Q: The target is an RpiB/LacA/LacB family sugar-phosphate isomerase from the Terrabacteria group.

Target sequence: MASDAVGGAMLDATLALLPDSIVYERAAPPSENYAWVAREVCHLVKESEGVRGFLVCGTGIGMAITANRISGVRAAVCHDIYSVERSILSNDCQVLCMGARVIAPESAARLLQHWMTLTFQGDGPSAWKVGQIDA

Starting binder sequence: MTEAERRRLYRLVIRMRRAVRRHAREHGPSSSRAPGRVVLEVGQDSSARELLQALRILRRLQRTDPALRDVLARAAR

Modelled complex:
């Protein structure tokens, strides 16, 4: 019995609420090994301009820790509008992490939709700070 | 790619995505064991490159999800 079943169910419910403009897929075959799932998502994100990742576990924290170990990937746990906005606008994250025990699918879907609309300004005030993270 | 080809590609991508949504509404979520997804947003102003990436995502889904194989094949015609 996998603890990731809660994360998977929340993920599916969240995805069902997204508009048609948002396209998504699994990065790899289904697996209860959430660290492996996170790594496969990050691999595709690194290979594909404009593609982002959305990862869910109990709190989102384990997903973010795993994703952030991958060079060139920045992941953030966000459950509110402010952190969602700053994950892109201040930190140029490619991966959004959430907790199935923390946020309901309806709220997660609204935040994810908003997150997808945000673009980091590569020539803006945060570019130097983001570069220090990648160093 | 011409503008006409780009618009045709956009319509294909949206048609395929809508077929996935319709299927999920009628049959519930397909499989929930993989708690992560790659995500891409497309619009009428998306570049050809972005639309081709979206199509690649949908074709991968078509190949790897037996519940969606025929649904996506029909939508792509």
């Amino acid at each position: 019995m996998a603890s990731d079943a809660v994360g998977g169910a929340m993920l599916d419910a969240t995805l069902a609420l997204l508009p048609d403009s948002i396209v998504y897929e699994r990065a790899a075959p289904p697996s209860e090994n959430y660290a492996w799932v996170a790594r496969e998502v990050c691999h595709l994100v690194k290979e594909s301009e404009g593609v982002r990742g959305f990862l869910v576990c109990g709190t989102g924290i384990g997903m973010a820790i795993t994703a952030n170990r991958i060079s060139g990937v920045r992941a953030a746990v966000c459950h509110d509008i402010y952190s969602v906005e700053r994950s892109i606008l201040s930190n140029d994250c490619q991966v959004l992490c959430m907790g199935a025990r923390v946020i309901a699918p309806e709220s997660a879907a609204r935040l994810l939709q908003h997150w997808m609309t945000l673009t980091f300004q590569g020539d803006g005030p945060s570019a130097w700070k983001v570069g220090q993270i990648d160093a | 790619m011409t503008e006409a080809e780009r618009r045709r590609l956009y319509r294909l991508v949206i048609r395929m995505r809508r077929a996935v949504r319709r299927h999920a509404r009628e049959h519930g979520p397909s499989s929930s064991r993989a708690p992560g997804r790659v995500v891409l947003e497309v619009g009428q102003d998306s570049s050809a490159r972005e639309l081709l990436q979206a199509l690649r995502i949908l074709r991968r889904l078509q190949r790897t999800d037996p519940a969606l194989r025929d649904v996506l094949a029909r939508a792509a015609r």

A: All structures and effects on binding described here are computed predictions, with no experimental test behind them.

Q: The first mutant is V39I, in the binder's strand. V39 makes a backbone hydrogen bond with target R52 and rests against M116. What does the mutation do?

A: The modelled interface is essentially unchanged, so the starting binder remains the parent sequence. I39 keeps the bond and also reaches target F54 and L112. This hydrophobic patch seems to accommodate an extra methyl group without rewarding it.

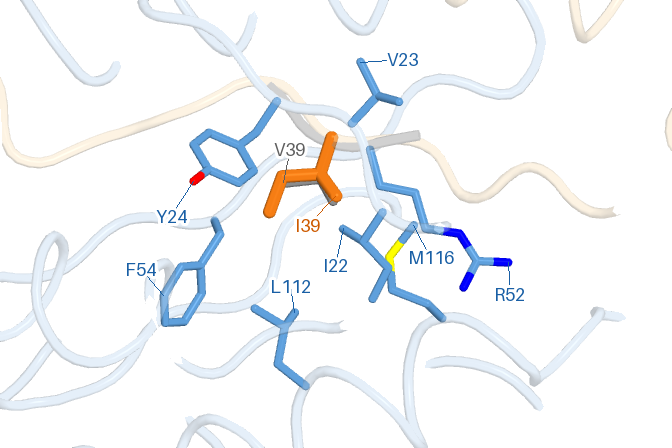
V39I near target R52, F54, L112 and M116, with the old side chain gray, the new one orange and target residues blue. In every panel, a dashed line is a polar contact in that particular model; some don't hold up in repeat predictions, and the text doesn't count them.

Q: What about R17N with L40V? R17, in the first helix, touches target D20, V23 and Y24 and hydrogen-bonds to the I22 backbone. L40, in the strand, pairs with target V23 and touches G50.

A: The modelled interface improves, and this mutant becomes the parent sequence. N17 bonds to the backbone of both target D20 and I22, while V40 keeps its pairing and meets V51. A short amide may suit that exposed backbone, and valine favors strands, but their contributions cannot be separated.

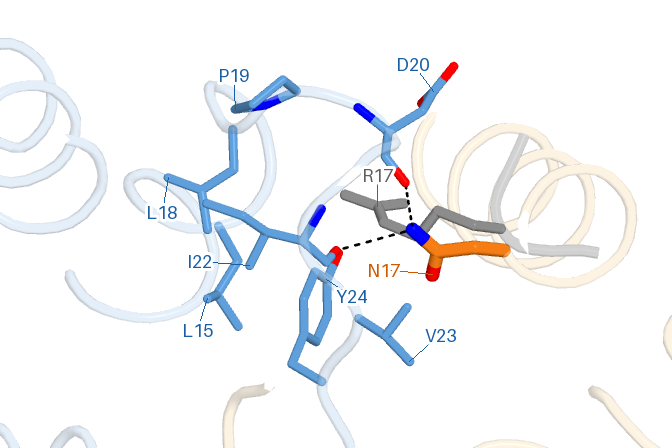
R17N beside target D20, I22, V23 and Y24.

Q: Next come P35A and V40D. Loop residue P35 sits against target G7, V37 and M63 and makes a backbone bond with V56. V40 pairs with target V23 and touches V51.

A: The modelled interface deteriorates sharply, and the mutant cannot be placed reliably on the target. Aspartate would bring charge to a hydrophobic contact, and alanine would loosen the loop. Either could be responsible.

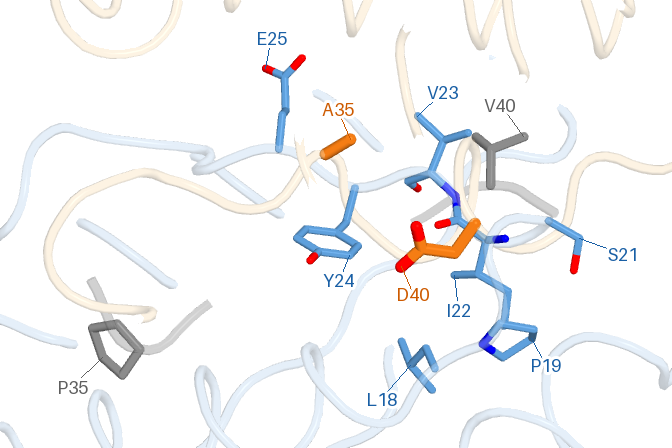
P35A and V40D overlaid on the parent's pose, with target S21, I22, V23 and Y24.

Q: And R21E with A54G? R21, in the first helix, forms a salt bridge with target D20 and bonds to the backbone of L15, A16 and L18. A54, in the second helix, touches target V23.

A: A large deterioration follows, leaving no dependable model of the interface. Glutamate probably repels target D20 and cannot donate arginine's hydrogen bonds, while glycine may destabilize the second helix.

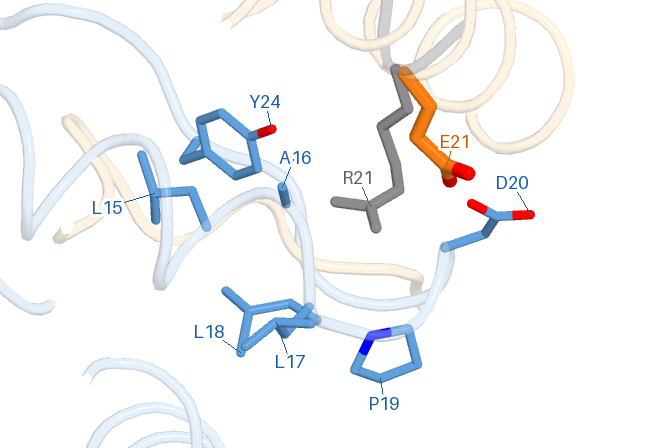
R21E overlaid on the parent's pose, near target L15, A16, L18 and D20.

Q: Suppose V13Y, P35I and V38Y come together. V13, in the first helix, only grazes target V23, and P35 lies against G7, V37 and M63. Strand residue V38 pairs with target E25 and nestles among V41, L44 and V51.

A: The modelled interface deteriorates severely, and the binder's position becomes uncertain. All three side chains grow, so crowding is plausible, though no one mutation can be blamed.

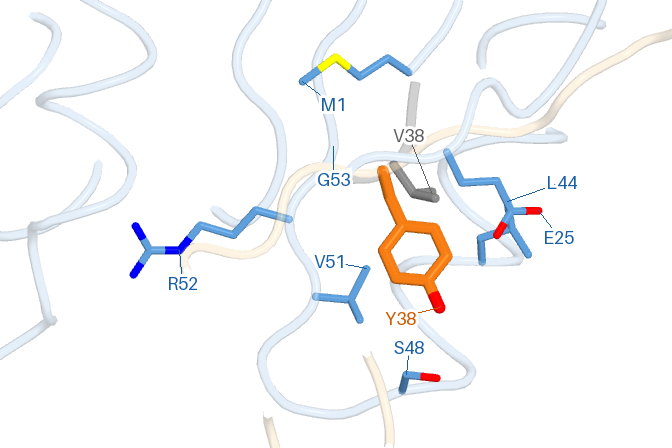
V38Y among target E25, L44 and V51.

Q: How does R21V fare alone, given R21's bonds to target D20 and the nearby backbone?

A: It makes the modelled interface deteriorate. V21 merely brushes target D20 and Y24. Valine has neither charge nor side-chain hydrogen bond donors, which suggests that arginine's polar grip on the end of this target helix matters.

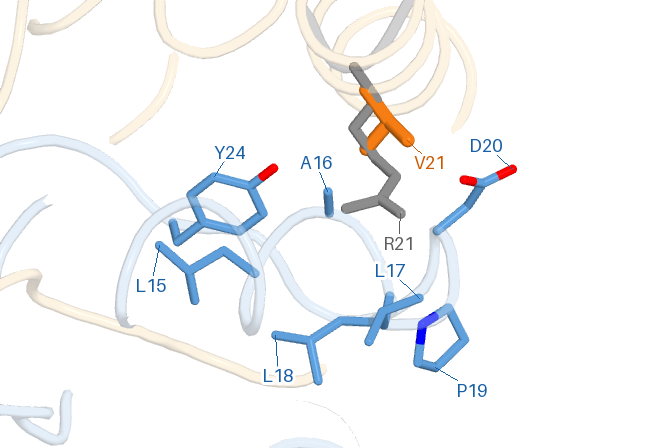
R21V near target L15, A16, L18, D20 and Y24.

Q: Consider R18Y, A34L and R49K. R18, in the first helix, forms a salt bridge with target D20. Loop residue A34 touches target V37, and R49, in the second helix, forms a salt bridge with target E49.

A: Together they cause the modelled interface to deteriorate. Y18 makes no lasting contact, L34 lies against target P29 and E32 instead of V37, and K49 keeps its salt bridge. The lost charge pairing with D20 is one possible cause, and the bulkier loop residue another.

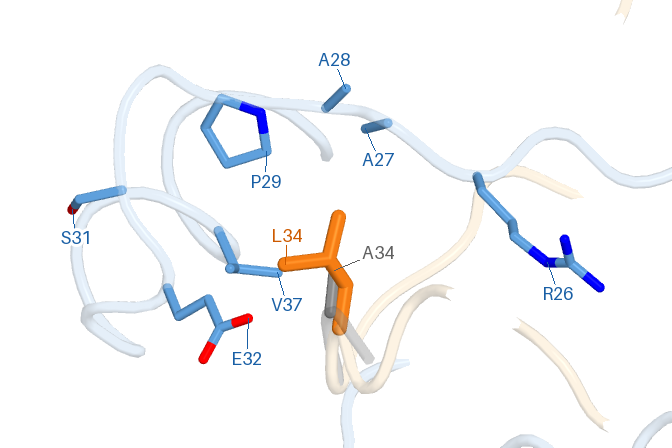
A34L near target P29, E32 and V37.

Q: What happens with P35L alone? The proline touches target G7, V37 and M63 and bonds through its backbone to V56.

A: Here the modelled interface deteriorates. L35 keeps the bond and touches target D4, G7, Y34 and M63, but leaves V37. Binder A34 also loses target V37, and binder V38 loses target V41. Proline's compact, rigid ring probably seats this segment better, consistent with the alanine and isoleucine mutants.

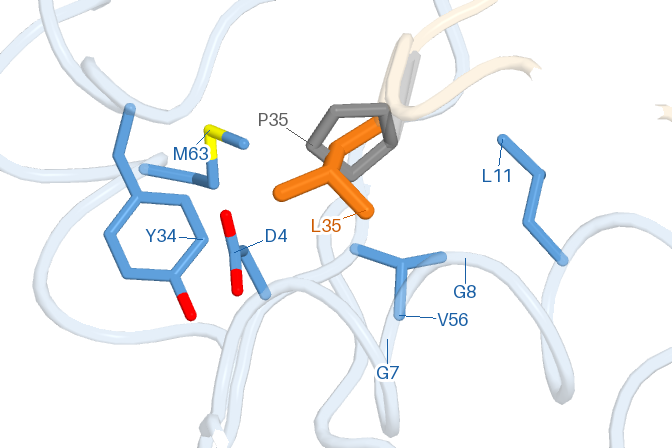
P35L among target D4, G7, Y34, V56 and M63.

Q: At the end of the binder's strand, E41 touches target S21, I22 and M116. What does E41Q do?

A: The modelled interface holds steady, and the parent sequence is retained. Q41 loses target S21 but still touches I22 and M116. The similarly sized amide seems an adequate substitute, so the charge appears dispensable here.

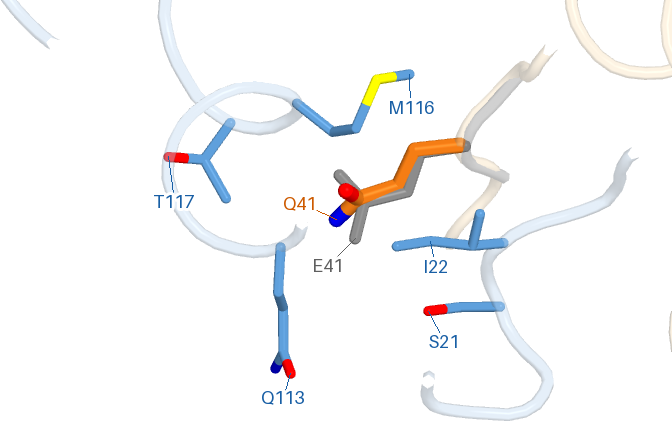
E41Q beside target S21, I22 and M116.

Q: Now V38Y is paired with R60N. V38 sits among target E25, V41, L44 and V51, and R60, in the second helix, forms a salt bridge with E25.

A: The deterioration is large, with no trustworthy model of the interface. Both mutants carrying Y38 behave this way, hinting that the ring is too big for the site. Neither isolates it, however, and asparagine cannot maintain R60's salt bridge.

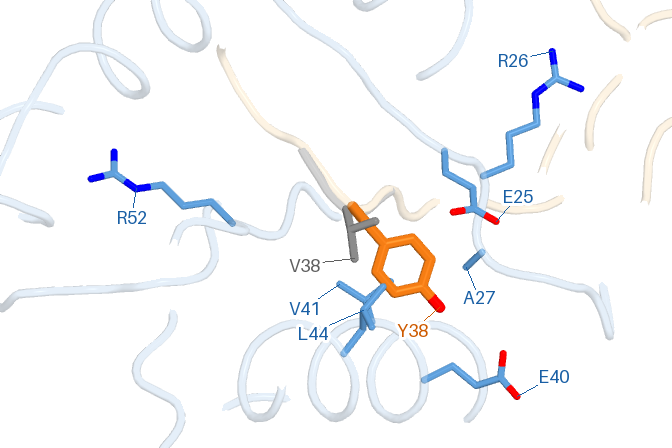
V38Y near target E25, V41 and L44.

Q: What of R18K with R37D? R18 pairs with the charge on target D20. Strand residue R37 touches target L11, L15 and Y24 through R26, bonds to the F54 backbone and forms a salt bridge with D12, while lying near R26's positive charge.

A: The modelled interface deteriorates. D37 keeps the backbone bond and gains a salt bridge with target R26, but loses D12, L11 and Y24. K18 touches target D20 without a salt bridge. That loss, or a carboxylate beside hydrophobic L15, may outweigh the new pairing.

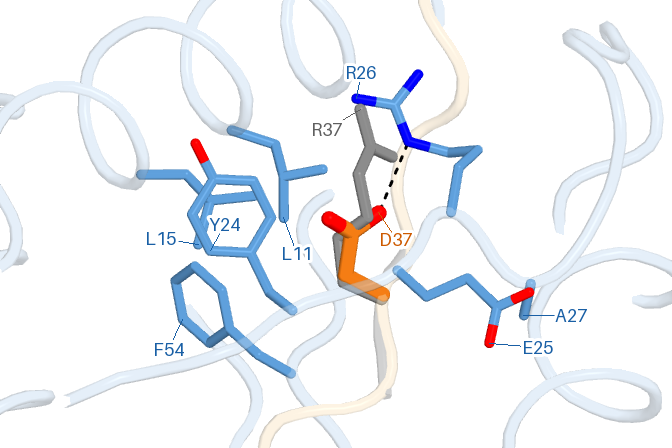
R37D among target L11, L15, R26 and F54.

Q: Take R21Y, R37V and V42Q. R21 holds target D20 and the neighboring backbone, and R37 spans L11, D12, L15 and R26. V42, just past the strand, touches target S21 and pairs with its backbone.

A: This combination also makes the modelled interface deteriorate. Y21 bonds to the backbone of target P19 and I22, V37 lies against L11, L15 and F54, and Q42 adds a bond to S21. The salt bridges with target D20 from position 21 and with D12 from position 37 disappear. The first may be costly, judging by R21V.

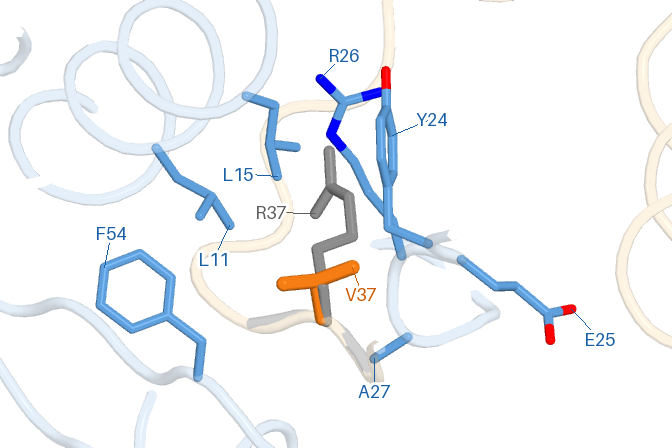
R37V among target L11, L15, Y24, R26 and F54.

Q: And R37A alone? Again, the arginine touches target L11 and L15, pairs with D12 and F54, and sits close to R26.

A: The modelled interface improves greatly, making this the new parent sequence. A37 retains only the F54 backbone bond and contact with target R26, while binder A34 gains a backbone bond to R26. Relief of crowding and charge repulsion probably outweighs the lost salt bridge. Aspartate and valine also remove the positive charge, but they are larger than alanine and came with other mutations that could mask a benefit.

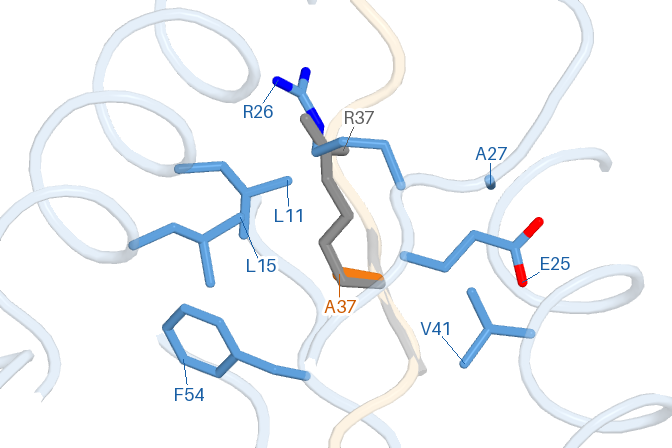
R37A near target L11, L15, R26 and F54.

Q: What do E3P, S31G and V39I do on that parent sequence? Neither E3, early in the first helix, nor loop residue S31 has a persistent target contact. V39 pairs with target R52 and touches I22, Y24 and M116.

A: With these the modelled interface improves, and all three are carried forward. I39 keeps its pairing and lies against target L112 and M116, while P3 and G31 still make no stable contact. V39I alone was neutral on the starting binder, so the contacts do not explain the gain. Altered helix or loop preferences may contribute.

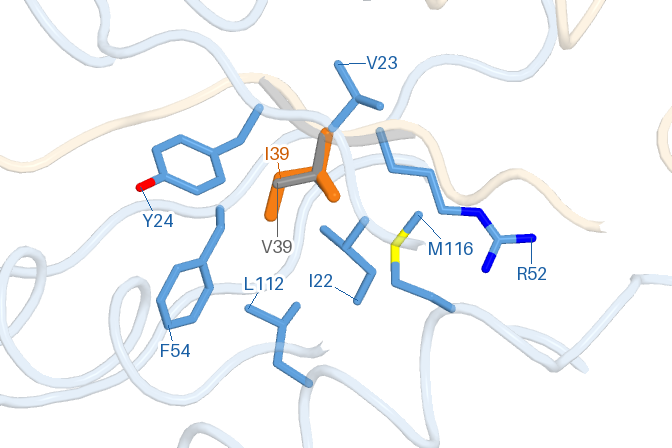
V39I near target R52, F54, L112 and M116.

Q: Binder R49 now only skims target E49. What is the effect of R49T?

A: There is no appreciable change in the modelled interface, so the parent sequence stays. T49 touches target E49, while binder V40 loses V51 and binder R56 loses its bond to S48. Position 49 appears peripheral.

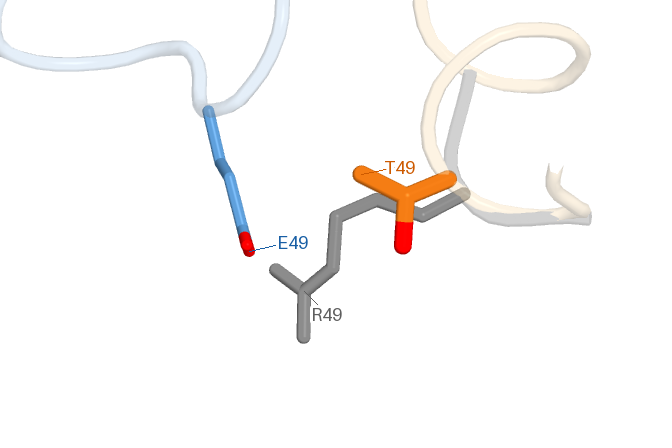
R49T beside target E49.

Q: How about E41Q, R60L and L61F? E41 hydrogen-bonds to target S21 and touches I22 and M116. R60 and L61, in the second helix, both touch target E25, R60 through a salt bridge.

A: The modelled interface deteriorates markedly. L60 and F61 still touch target E25, but the salt bridge is gone, and Q41 loses S21. Since E41Q was neutral earlier, suspicion falls on surrounding E25's charge with hydrophobic groups, though the parent sequence has changed since then.

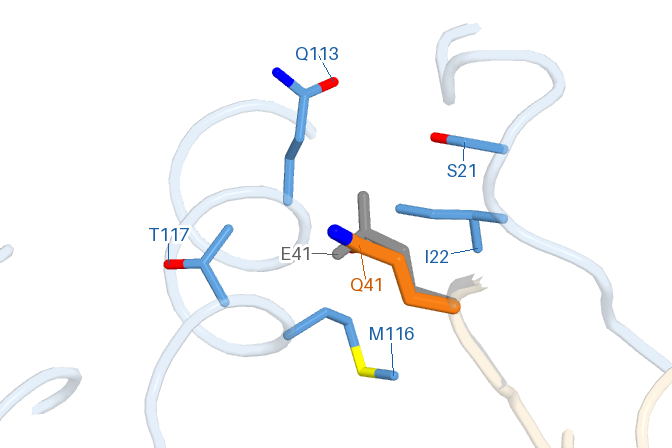
E41Q near target S21, I22 and M116.

Q: Another mutant carries R18Q and S32D. R18 has its salt bridge with target D20, and loop residue S32 bonds to the target A27 backbone and touches A28.

A: The result is a deterioration of the modelled interface. Q18 touches target D20 but cannot pair with its charge, and D32 shifts to R26 and P29. Every replacement of R18 loses that salt bridge and fares worse, although always alongside other mutations.

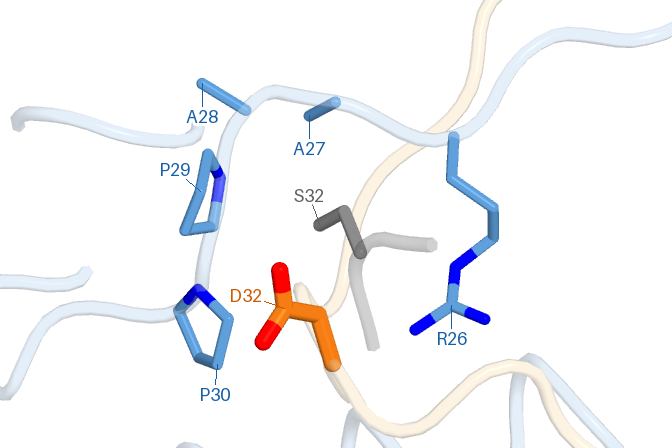
S32D beside target R26, A27, A28 and P29.

Q: What does V42D do alone? The valine rests on target S21 and pairs with its backbone.

A: The modelled interface deteriorates steeply. D42 keeps the pairing, touches target V23 and bonds to the I22 backbone, but binder E41 loses S21. The contacts only partly explain so large a change. A carboxylate may be costly to shield from water beside V23, especially next to the negative E41.

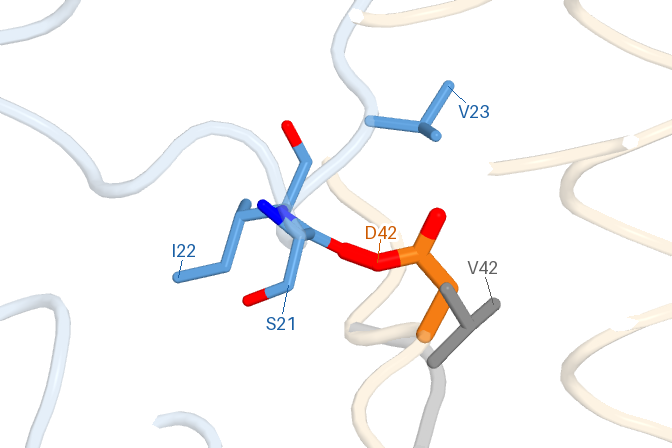
V42D beside target S21, I22 and V23.

Q: And R21I, V42I and L61F together? R21 pairs with target D20, touches Y24 and bonds to the backbone of L15, L18 and P19. V42 pairs with target S21, and L61 touches E25.

A: Overall, the modelled interface deteriorates. I42 extends to target V23 and F61 to Y24 and R26, but I21 merely touches D20. As with R21V, losing arginine's polar bonds is a likely cause, although the other mutations may contribute.

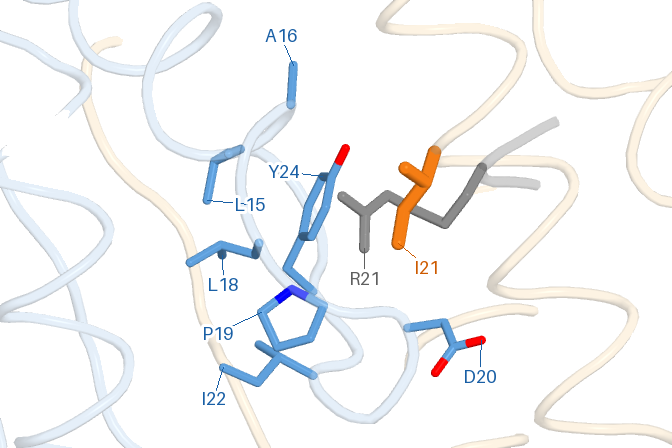
R21I near target L15, L18, P19, D20 and Y24.

Q: Which design comes out best?

A: The parent sequence carrying E3P, R17N, S31G, R37A, V39I and L40V. Its modelled interface is confidently predicted and greatly improved over the start.

Final binder sequence: MTPAERRRLYRLVIRMNRAVRRHAREHGPSGSRAPGAVIVEVGQDSSARELLQALRILRRLQRTDPALRDVLARAAR

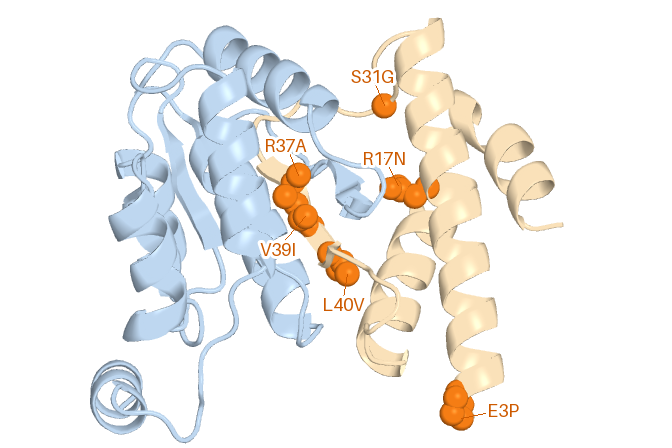
The final complex, with the target pale blue, the binder pale orange and side chains that differ from the start as orange spheres.

Q: What does this target want from a binder?

A: The predictions favor a strand around binder positions 36 to 41 that pairs with the target's backbone on both sides, along V23 to A27 and along R52 and F54. It works best with a rigid proline just before it at 35, a small alanine at 37, and modest branched hydrophobic residues at 38, 39, 40 and 42. Position 39 accepts valine or isoleucine, while 41 and 49 tolerate some variation.

Around that strand, the models favor arginine at 21 to hold target D20 and the nearby backbone. With less direct evidence, they also favor asparagine at 17, arginine at 18 for D20 and arginine at 60 for target E25.

They argue against replacing R21 or P35, a long positive side chain at 37 and aspartate at 42. Tyrosine at 38 and aspartate at 40 also look risky, though both appear only in combinations. Extra contacts alone do not reliably improve predicted binding.